The binder covers a surface of the STAS/SEC14 domain-containing protein from Paenibacillaceae where helices, strands and loops come together. Much of this surface is nonpolar, with polar and charged side chains mixed in. The binder is a 75-residue minibinder that meets it with two helices.

Target sequence: MFKIEYFPAKNRVVCTVESITMDEVSSYQKEYTEAMKKVKPGFTGLTDLSKGKLFTQEVAVALAPLGEMSVEKGLTKWAYYTGSAVSKMQMKRMFGDIVVSFEKLEDAEAYLNS

Starting binder sequence: SEEERRRMRRAILRAAPAAIRFVASFFGPNNERILEEEGLEAGEESERVRELRRLLQRAVRRILRVARRIIRELN

This is the structural model for those sequences.
Amino acid sequence: MFKIEYFPAKNRVVCTVESITMDEVSSYQKEYTEAMKKVKPGFTGLTDLSKGKLFTQEVAVALAPLGEMSVEKGLTKWAYYTGSAVSKMQMKRMFGDIVVSFEKLEDAEAYLNS
Amino acid sequence: SEEERRRMRRAILRAAPAAIRFVASFFGPNNERILEEEGLEAGEESERVRELRRLLQRAVRRILRVARRIIRELN
């Protein structure tokens, strides 16, 4: 279960993810593509993982090409809202400094607004 | 114009790191939880972590390739 929303006033895409199964991959790709038709260059993004569940390597590999699309559309910042210090530490352990994550939503928003 | 091309090139160079951060969410802590549920030992966890890093590195190389292609087309 996921939701992809575009907020025109902020020029921001928000991906709220509880889980993504292989059955949902094509819907996710389609909805992200529709959001990319609406964004303006300089857009920012947020992934809300505060209620996230496990998904597979297969899903991750299938969704990775959306990053290429985001370059073409002029993405400038991406942030993660983890909802907990434990989840933030786990992301830092796995990915080091590649991932910019925040346990509090307001801190993620402040980063994207800067 | 040359000024427009310079602005676009800078924008693409900023976009690539941001897109990498976006893609990393698909490889995030949820994959680690799968490893824990499978009861993998320290060595096996290390192998799984290396696999996840290789897959992410491949995705990063693709993003960088697209960025370099767009920059070349601006020249």
């Amino acid at each position: 279960m996921f939701k992809i929303e575009y907020f025109p006033a902020k020029n921001r895409v928000v991906c709220t993810v509880e889980s993504i199964t292989m059955d949902e991959v094509s819907s996710y790709q389609k909805e992200y593509t529709e959001a990319m038709k609406k964004v303006k260059p300089g857009f920012t993004g947020l992934t809300d993982l505060s209620k996230g569940k496990l998904f597979t390597q297969e899903v991750a590999v299938a969704l990775a090409p959306l990053g290429e699309m985001s370059v073409e559309k002029g993405l400038t910042k991406w942030a993660y809202y983890t909802g907990s210090a434990v989840s933030k530490m786990q992301m830092k352990r796995m990915f080091g400094d590649i991932v910019v994550s925040f346990e509090k939503l307001e801190d993620a928003e402040a980063y994207l607004n800067s | 114009s040359e000024e427009e091309r310079r602005r676009m090139r800078r924008a693409i160079l900023r976009a690539a790191p941001a897109a990498i951060r976006f893609v990393a969410s698909f490889f995030g802590p949820n994959n680690e939880r799968i490893l824990e549920e499978e009861g993998l030992e320290a060595g096996e966890e290390s192998e799984r972590v290396r696999e996840l890093r290789r897959l992410l590195q491949r995705a990063v190389r693709r993003i960088l390739r697209v960025a370099r292609r767009i920059i070349r087309e601006l020249n």

All structures and binding effects here are predicted by computation, and none is measured. Each step mutates the parent, meaning the best design so far. Target residues are marked as such, and all others belong to the binder.

## Step 1: L56F

Problem: What is the likely effect of L56F?

Solution: Likely a gain in binding. L56, on helix 2, rests against target F95, and phenylalanine keeps that partner. The larger ring may fit its aromatic neighbour more snugly. L56F is carried forward.

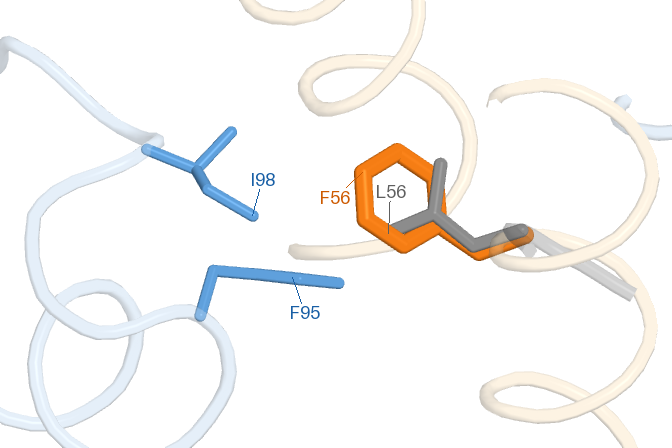
L56F beside target F95 and I98, with the old side chain gray, the new one orange and target residues blue. In every panel, a dashed line is a polar contact in that particular model; the discussion ignores those that don't recur across predictions.

## Step 2: R53Y

Problem: Is predicted binding worse or better with R53Y?

Solution: Neither; it is about the same. R53, on helix 2, only grazes target M94. Tyrosine makes fuller contact with that methionine, but to no evident benefit, so the parent keeps R53.

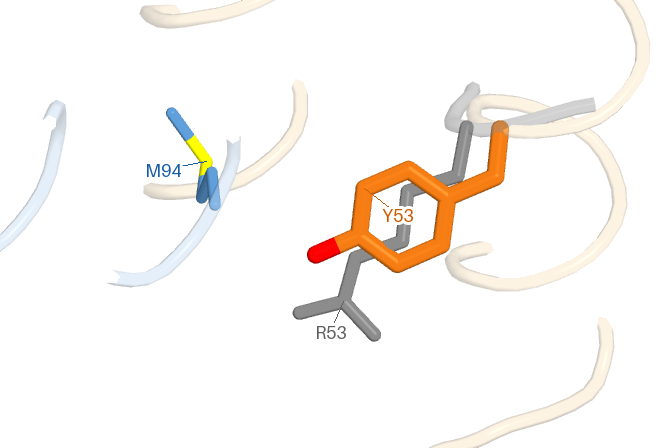
R53Y beside target M94.

## Step 3: A15V

Problem: Is binding preserved in the A15V variant?

Solution: No, it is predicted to fall. A15, on helix 1, touches target V71. Valine also reaches target G74 and L75, and elsewhere E32 gains a hydrogen bond to target Q90. Despite the added contacts, a branched side chain may crowd this close approach. A15 stays.

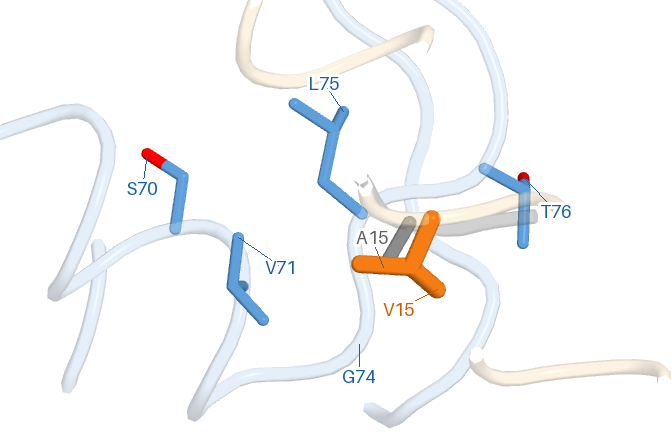
A15V with target S70, V71, G74, L75 and T76.

## Step 4: A19V

Problem: Is the A19V variant expected to bind less or more avidly than the parent?

Solution: Far less avidly, in the prediction. A19, on helix 1, lies against target G67, and with valine the complex cannot be modelled reliably. Glycine lets a neighbouring helix come very close, so there is probably no room for the extra methyl groups. A19 stays.

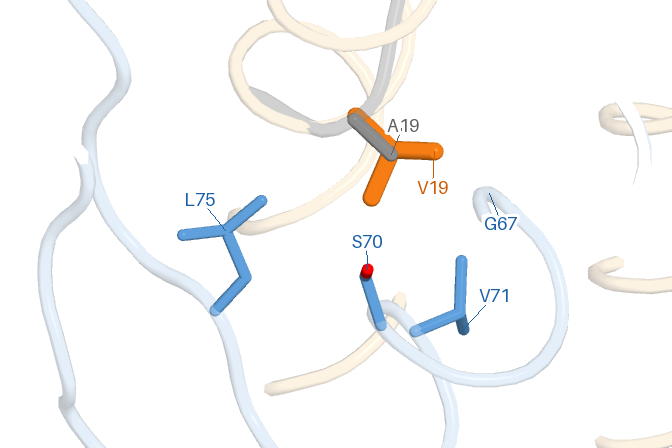
A19V with target G67, S70, V71 and L75.

## Step 5: F27M

Problem: Would you expect F27M to destabilise the complex?

Solution: Yes, it is likely destabilised. F27, on helix 1, covers target A60 and A64. Methionine keeps target A60 but trades target A64 for F95, while L52 loses target Q57. A flat ring may cover these small alanines better than a flexible chain does. F27 stays.

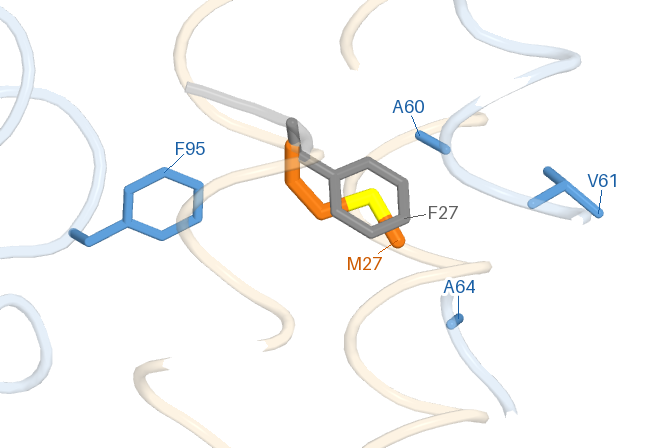
F27M with target A60, V61, A64 and F95.

## Step 6: N31Y

Problem: Does N31Y hurt or help binding?

Solution: It is predicted to help. N31, on helix 1, touches target M94, whereas tyrosine spans target Q90 and M94, plausibly burying more of that helix. Nearby, F27 gains target F95, P29 target F55 and N30 target Q57, although R33 loses target L54. N31Y joins L56F in the parent.

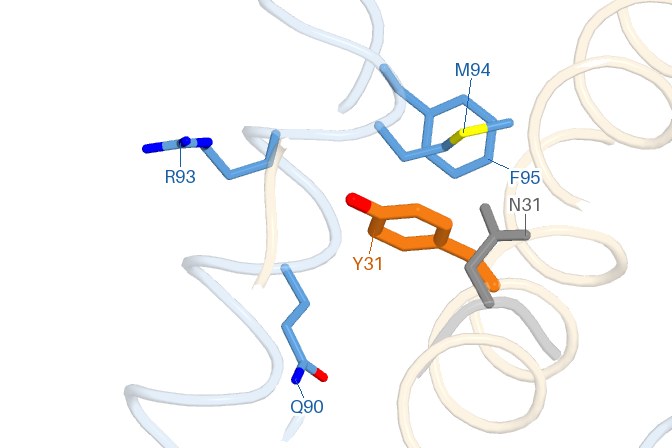
N31Y with target Q90, R93, M94 and F95.

## Step 7: E32N

Problem: What is the likely effect of E32N?

Solution: Likely a loss in binding. E32, on helix 1, meets target S87 and Q90, and asparagine retains only the latter. Shorter reach may be the cause, though the lost charge could also matter. E32 stays.

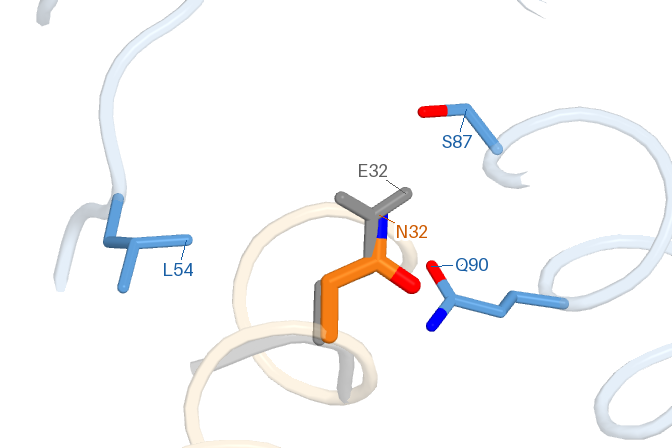
E32N with target L54, S87 and Q90.

## Step 8: N30A/I70L

Problem: Is predicted binding worse or better with N30A/I70L?

Solution: Better. On helix 1, N30 hydrogen bonds to the backbone of target T56 and Q57, while alanine simply rests against target Q57. On helix 2, leucine meets target E72 as isoleucine does. Among other shifts, R21 gains a hydrogen bond to target Y111, and E32 and R33 reach target L54.

Both new residues favor helices, which might outweigh the lost hydrogen bonds, but neither can be credited alone. Both are carried forward.

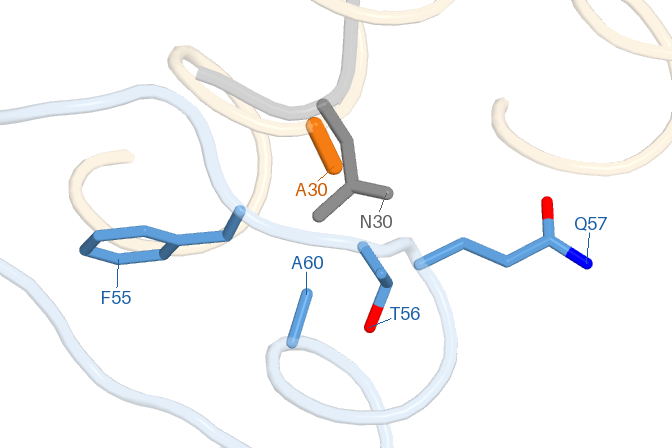
N30A with target F55, T56, Q57 and A60.

## Step 9: A16L/F22K

Problem: Is binding preserved in the A16L/F22K variant?

Solution: No, predicted binding is reduced. On helix 1, A16 just brushes target V71, and leucine finds no lasting partner. F22 nestles among target Y32, L66, G67 and W78. Lysine hydrogen bonds to target Y28 but loses target L66 and G67. Placing a charge in this nonpolar pocket is the likelier cost, though the mutations are not tested separately. Neither is kept.

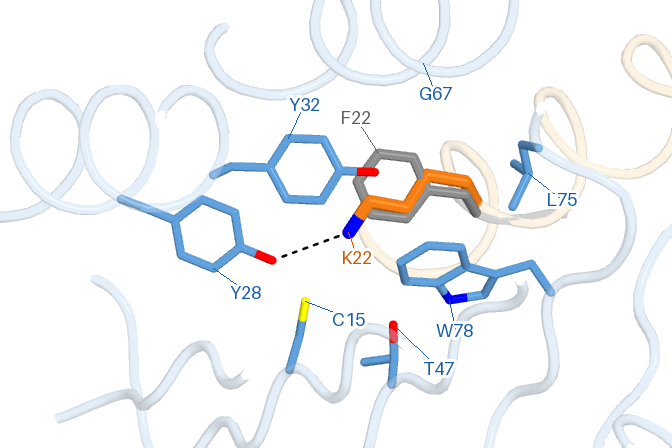
F22K among target Y28, Y32, G67 and W78.

## Step 10: R21Q/P29A

Problem: Does the R21Q/P29A variant bind less or more avidly than the parent?

Solution: About equally, as modelled. On helix 1, glutamine keeps the hydrogen bond from position 21 to the backbone of target I98, and replaces the bond to target Y111 with one to the backbone of target V100. P29A retains target F55 but gives up target L49 and L54. Gains and losses may balance, and the parent is unchanged.

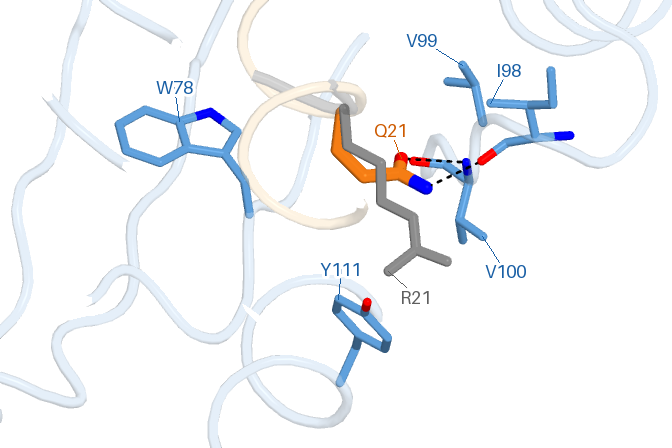
R21Q with target W78, I98, V99, V100 and Y111.

## Step 11: L52I

Problem: Would you expect L52I to destabilise the complex?

Solution: No, stability likely stays about the same. L52, on helix 2, touches target Q57 and M94. Isoleucine loses the methionine, which suggests that this contact contributes little. L52 stays.

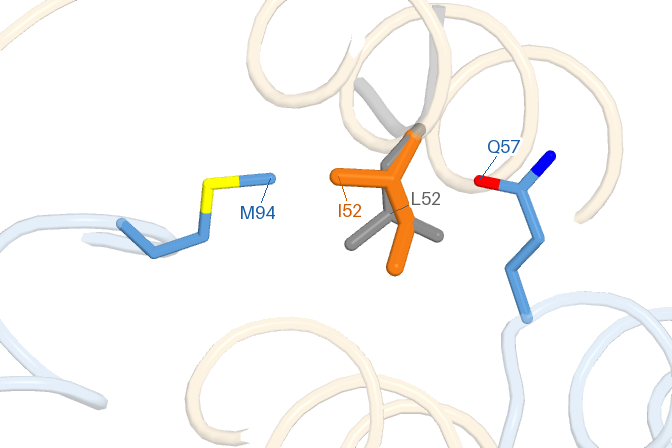
L52I with target Q57 and M94.

## Step 12: R33F

Problem: Does R33F hurt or help binding?

Solution: Neither, by prediction. R33, on helix 1, lies along the target loop at L54, F55 and T56, and so does phenylalanine. The positive charge appears dispensable here. The parent keeps R33.

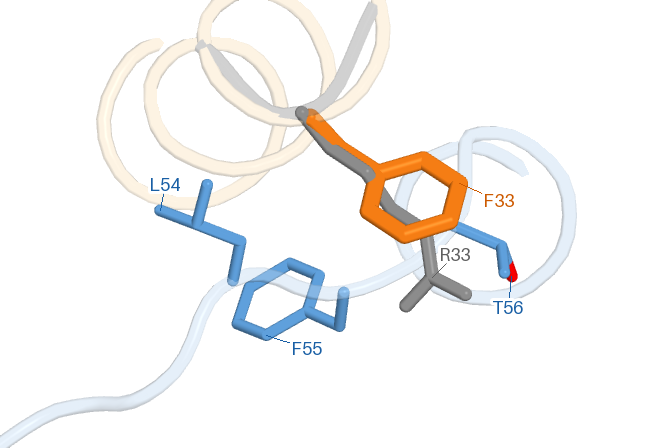
R33F with target L54, F55 and T56.

## Step 13: P29A/E32Q

Problem: What is the likely effect of P29A/E32Q?

Solution: Likely no real change. Alanine again loses target L49 and L54. E32 hydrogen bonds to target S87, while glutamine bonds to that residue's backbone and to target Q90. Glutamine matches glutamate in length, so comparison with E32N suggests that reach matters more than charge, although the accompanying P29A leaves some doubt. Neither mutation is kept.

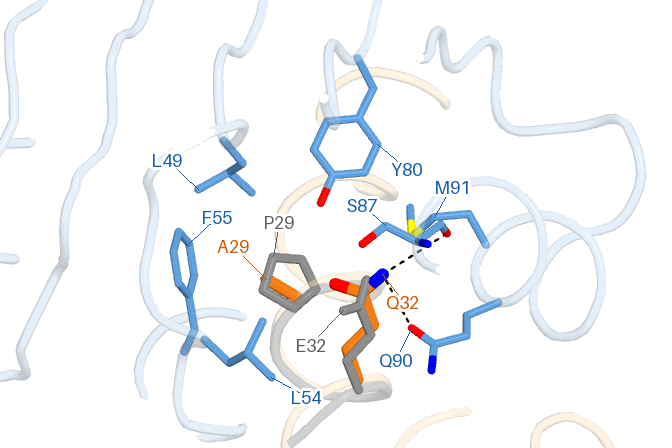
P29A/E32Q with target L49, L54, F55, S87 and Q90.

## Step 14: F22W/S25Y

Problem: Is predicted binding worse or better with F22W/S25Y?

Solution: Far worse. Tryptophan meets the same pocket residues as F22. S25, also on helix 1, hydrogen bonds to target T47 and touches target Y80. Tyrosine gives up that bond, spreads across the target strands and bonds to the backbone of target W78 and V100. The combined bulk may overfill the site, but either mutation could be responsible. The parent stands.

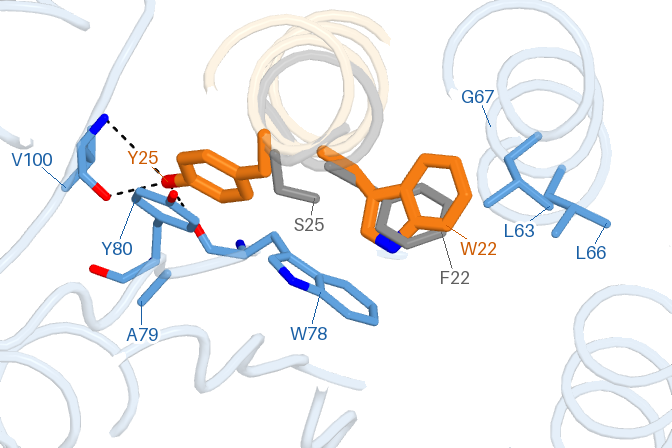
F22W/S25Y with target L66, G67, W78, Y80 and V100.

## Step 15: R33K

Problem: Is binding preserved in the R33K variant?

Solution: Yes, it is expected to be essentially preserved. Lysine lies against target L54, F55 and T56, as arginine and phenylalanine do. This loop seems to accept quite different large side chains. R33 stays.

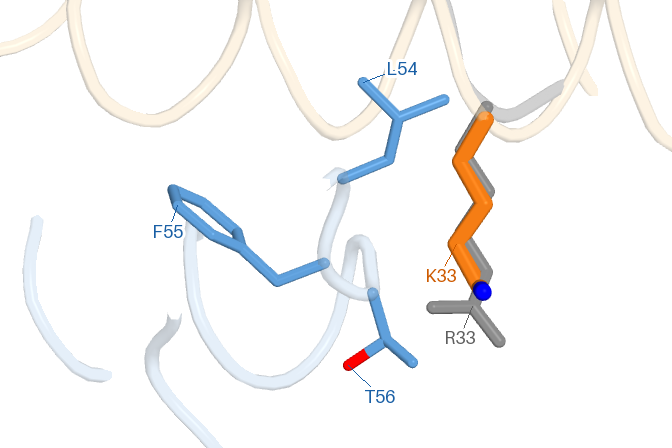
R33K with target L54, F55 and T56.

## Step 16: A18W

Problem: Does the A18W variant bind less or more avidly than the parent?

Solution: Far less avidly, as computed. A18, on helix 1, sits against target L75, T76 and K77. Tryptophan adds target W78, V100 and Y111, plus a hydrogen bond to the backbone of target T76. However, R21 loses its bond to target Y111, and S25 its bond to target T47. The large ring may lever the helix out of position. A18 stays.

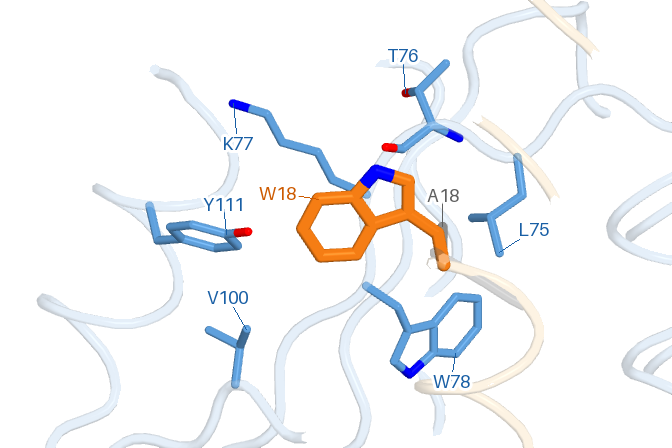
A18W with target L75, T76, K77, W78, V100 and Y111.

## Step 17: A18L/A30G

Problem: Would you expect A18L/A30G to destabilise the complex?

Solution: Yes, it is likely much less stable. Leucine has the same target neighbours as A18. Where A30 rests on target Q57, glycine only skims target F55, T56 and Q57, and S25 loses its bond to target T47. Crowding at position 18 would agree with A18W, but glycine may also loosen the helix, and the effects cannot be separated. Neither mutation is kept.

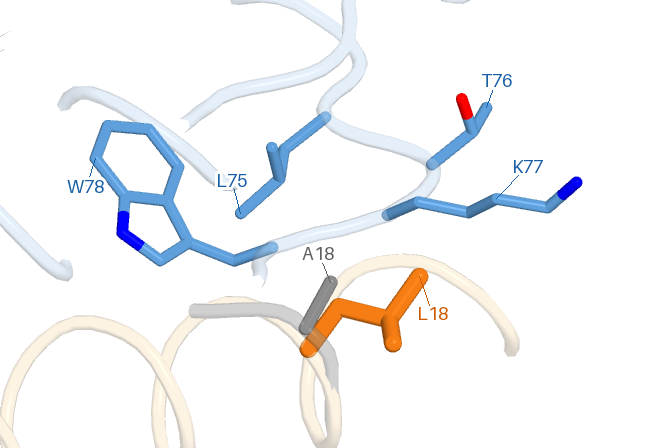
A18L with target L75, T76, K77 and W78.

## What this target wants

The best design in the series is L56F/N31Y/N30A/I70L. It is predicted to bind far better than the start, and its interface is modelled with confidence.

Final binder sequence: SEEERRRMRRAILRAAPAAIRFVASFFGPAYERILEEEGLEAGEESERVRELRRLFQRAVRRILRVARRLIRELN

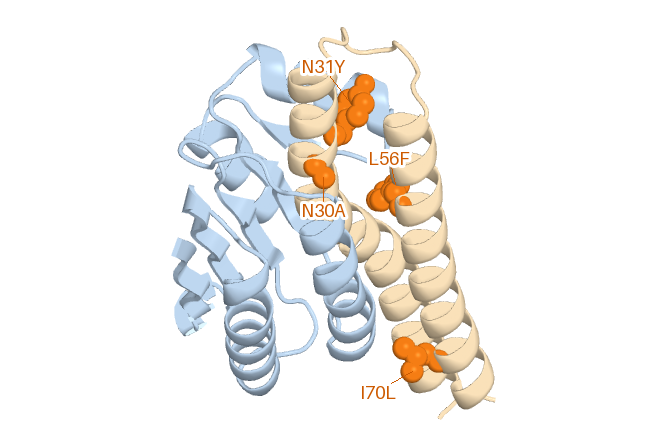
The final complex, with the target pale blue, the binder pale orange and the side chains at N30A, N31Y, L56F and I70L as orange spheres.

Helix 1 carries most of the modelled interface. The predictions favor aromatic side chains on the target's nonpolar patches: F22 in the pocket by target Y32 and W78, F27 over target A60 and A64, Y31 by target M94 and, from helix 2, F56 against target F95. F26 and the salt bridge from R69 to target E72 also take part, but no step tests them.

Where helix 1 comes close to the target, the predictions favor alanine, at positions 15, 18 and 19. Position 32 seems to need a polar side chain as long as glutamate. A30 and L70 are favored as a pair, and the case for keeping S25 small also rests on a paired mutation. Positions 33, 52 and 53 tolerate the replacements tried, as do 21 and 29 in combination.

The predictions argue against enlarging the close-set alanines or shortening position 32 and, less certainly, against adding charge or bulk around F22. Extra contacts alone are a poor guide, since several variants touch more of the target yet are predicted to bind less well.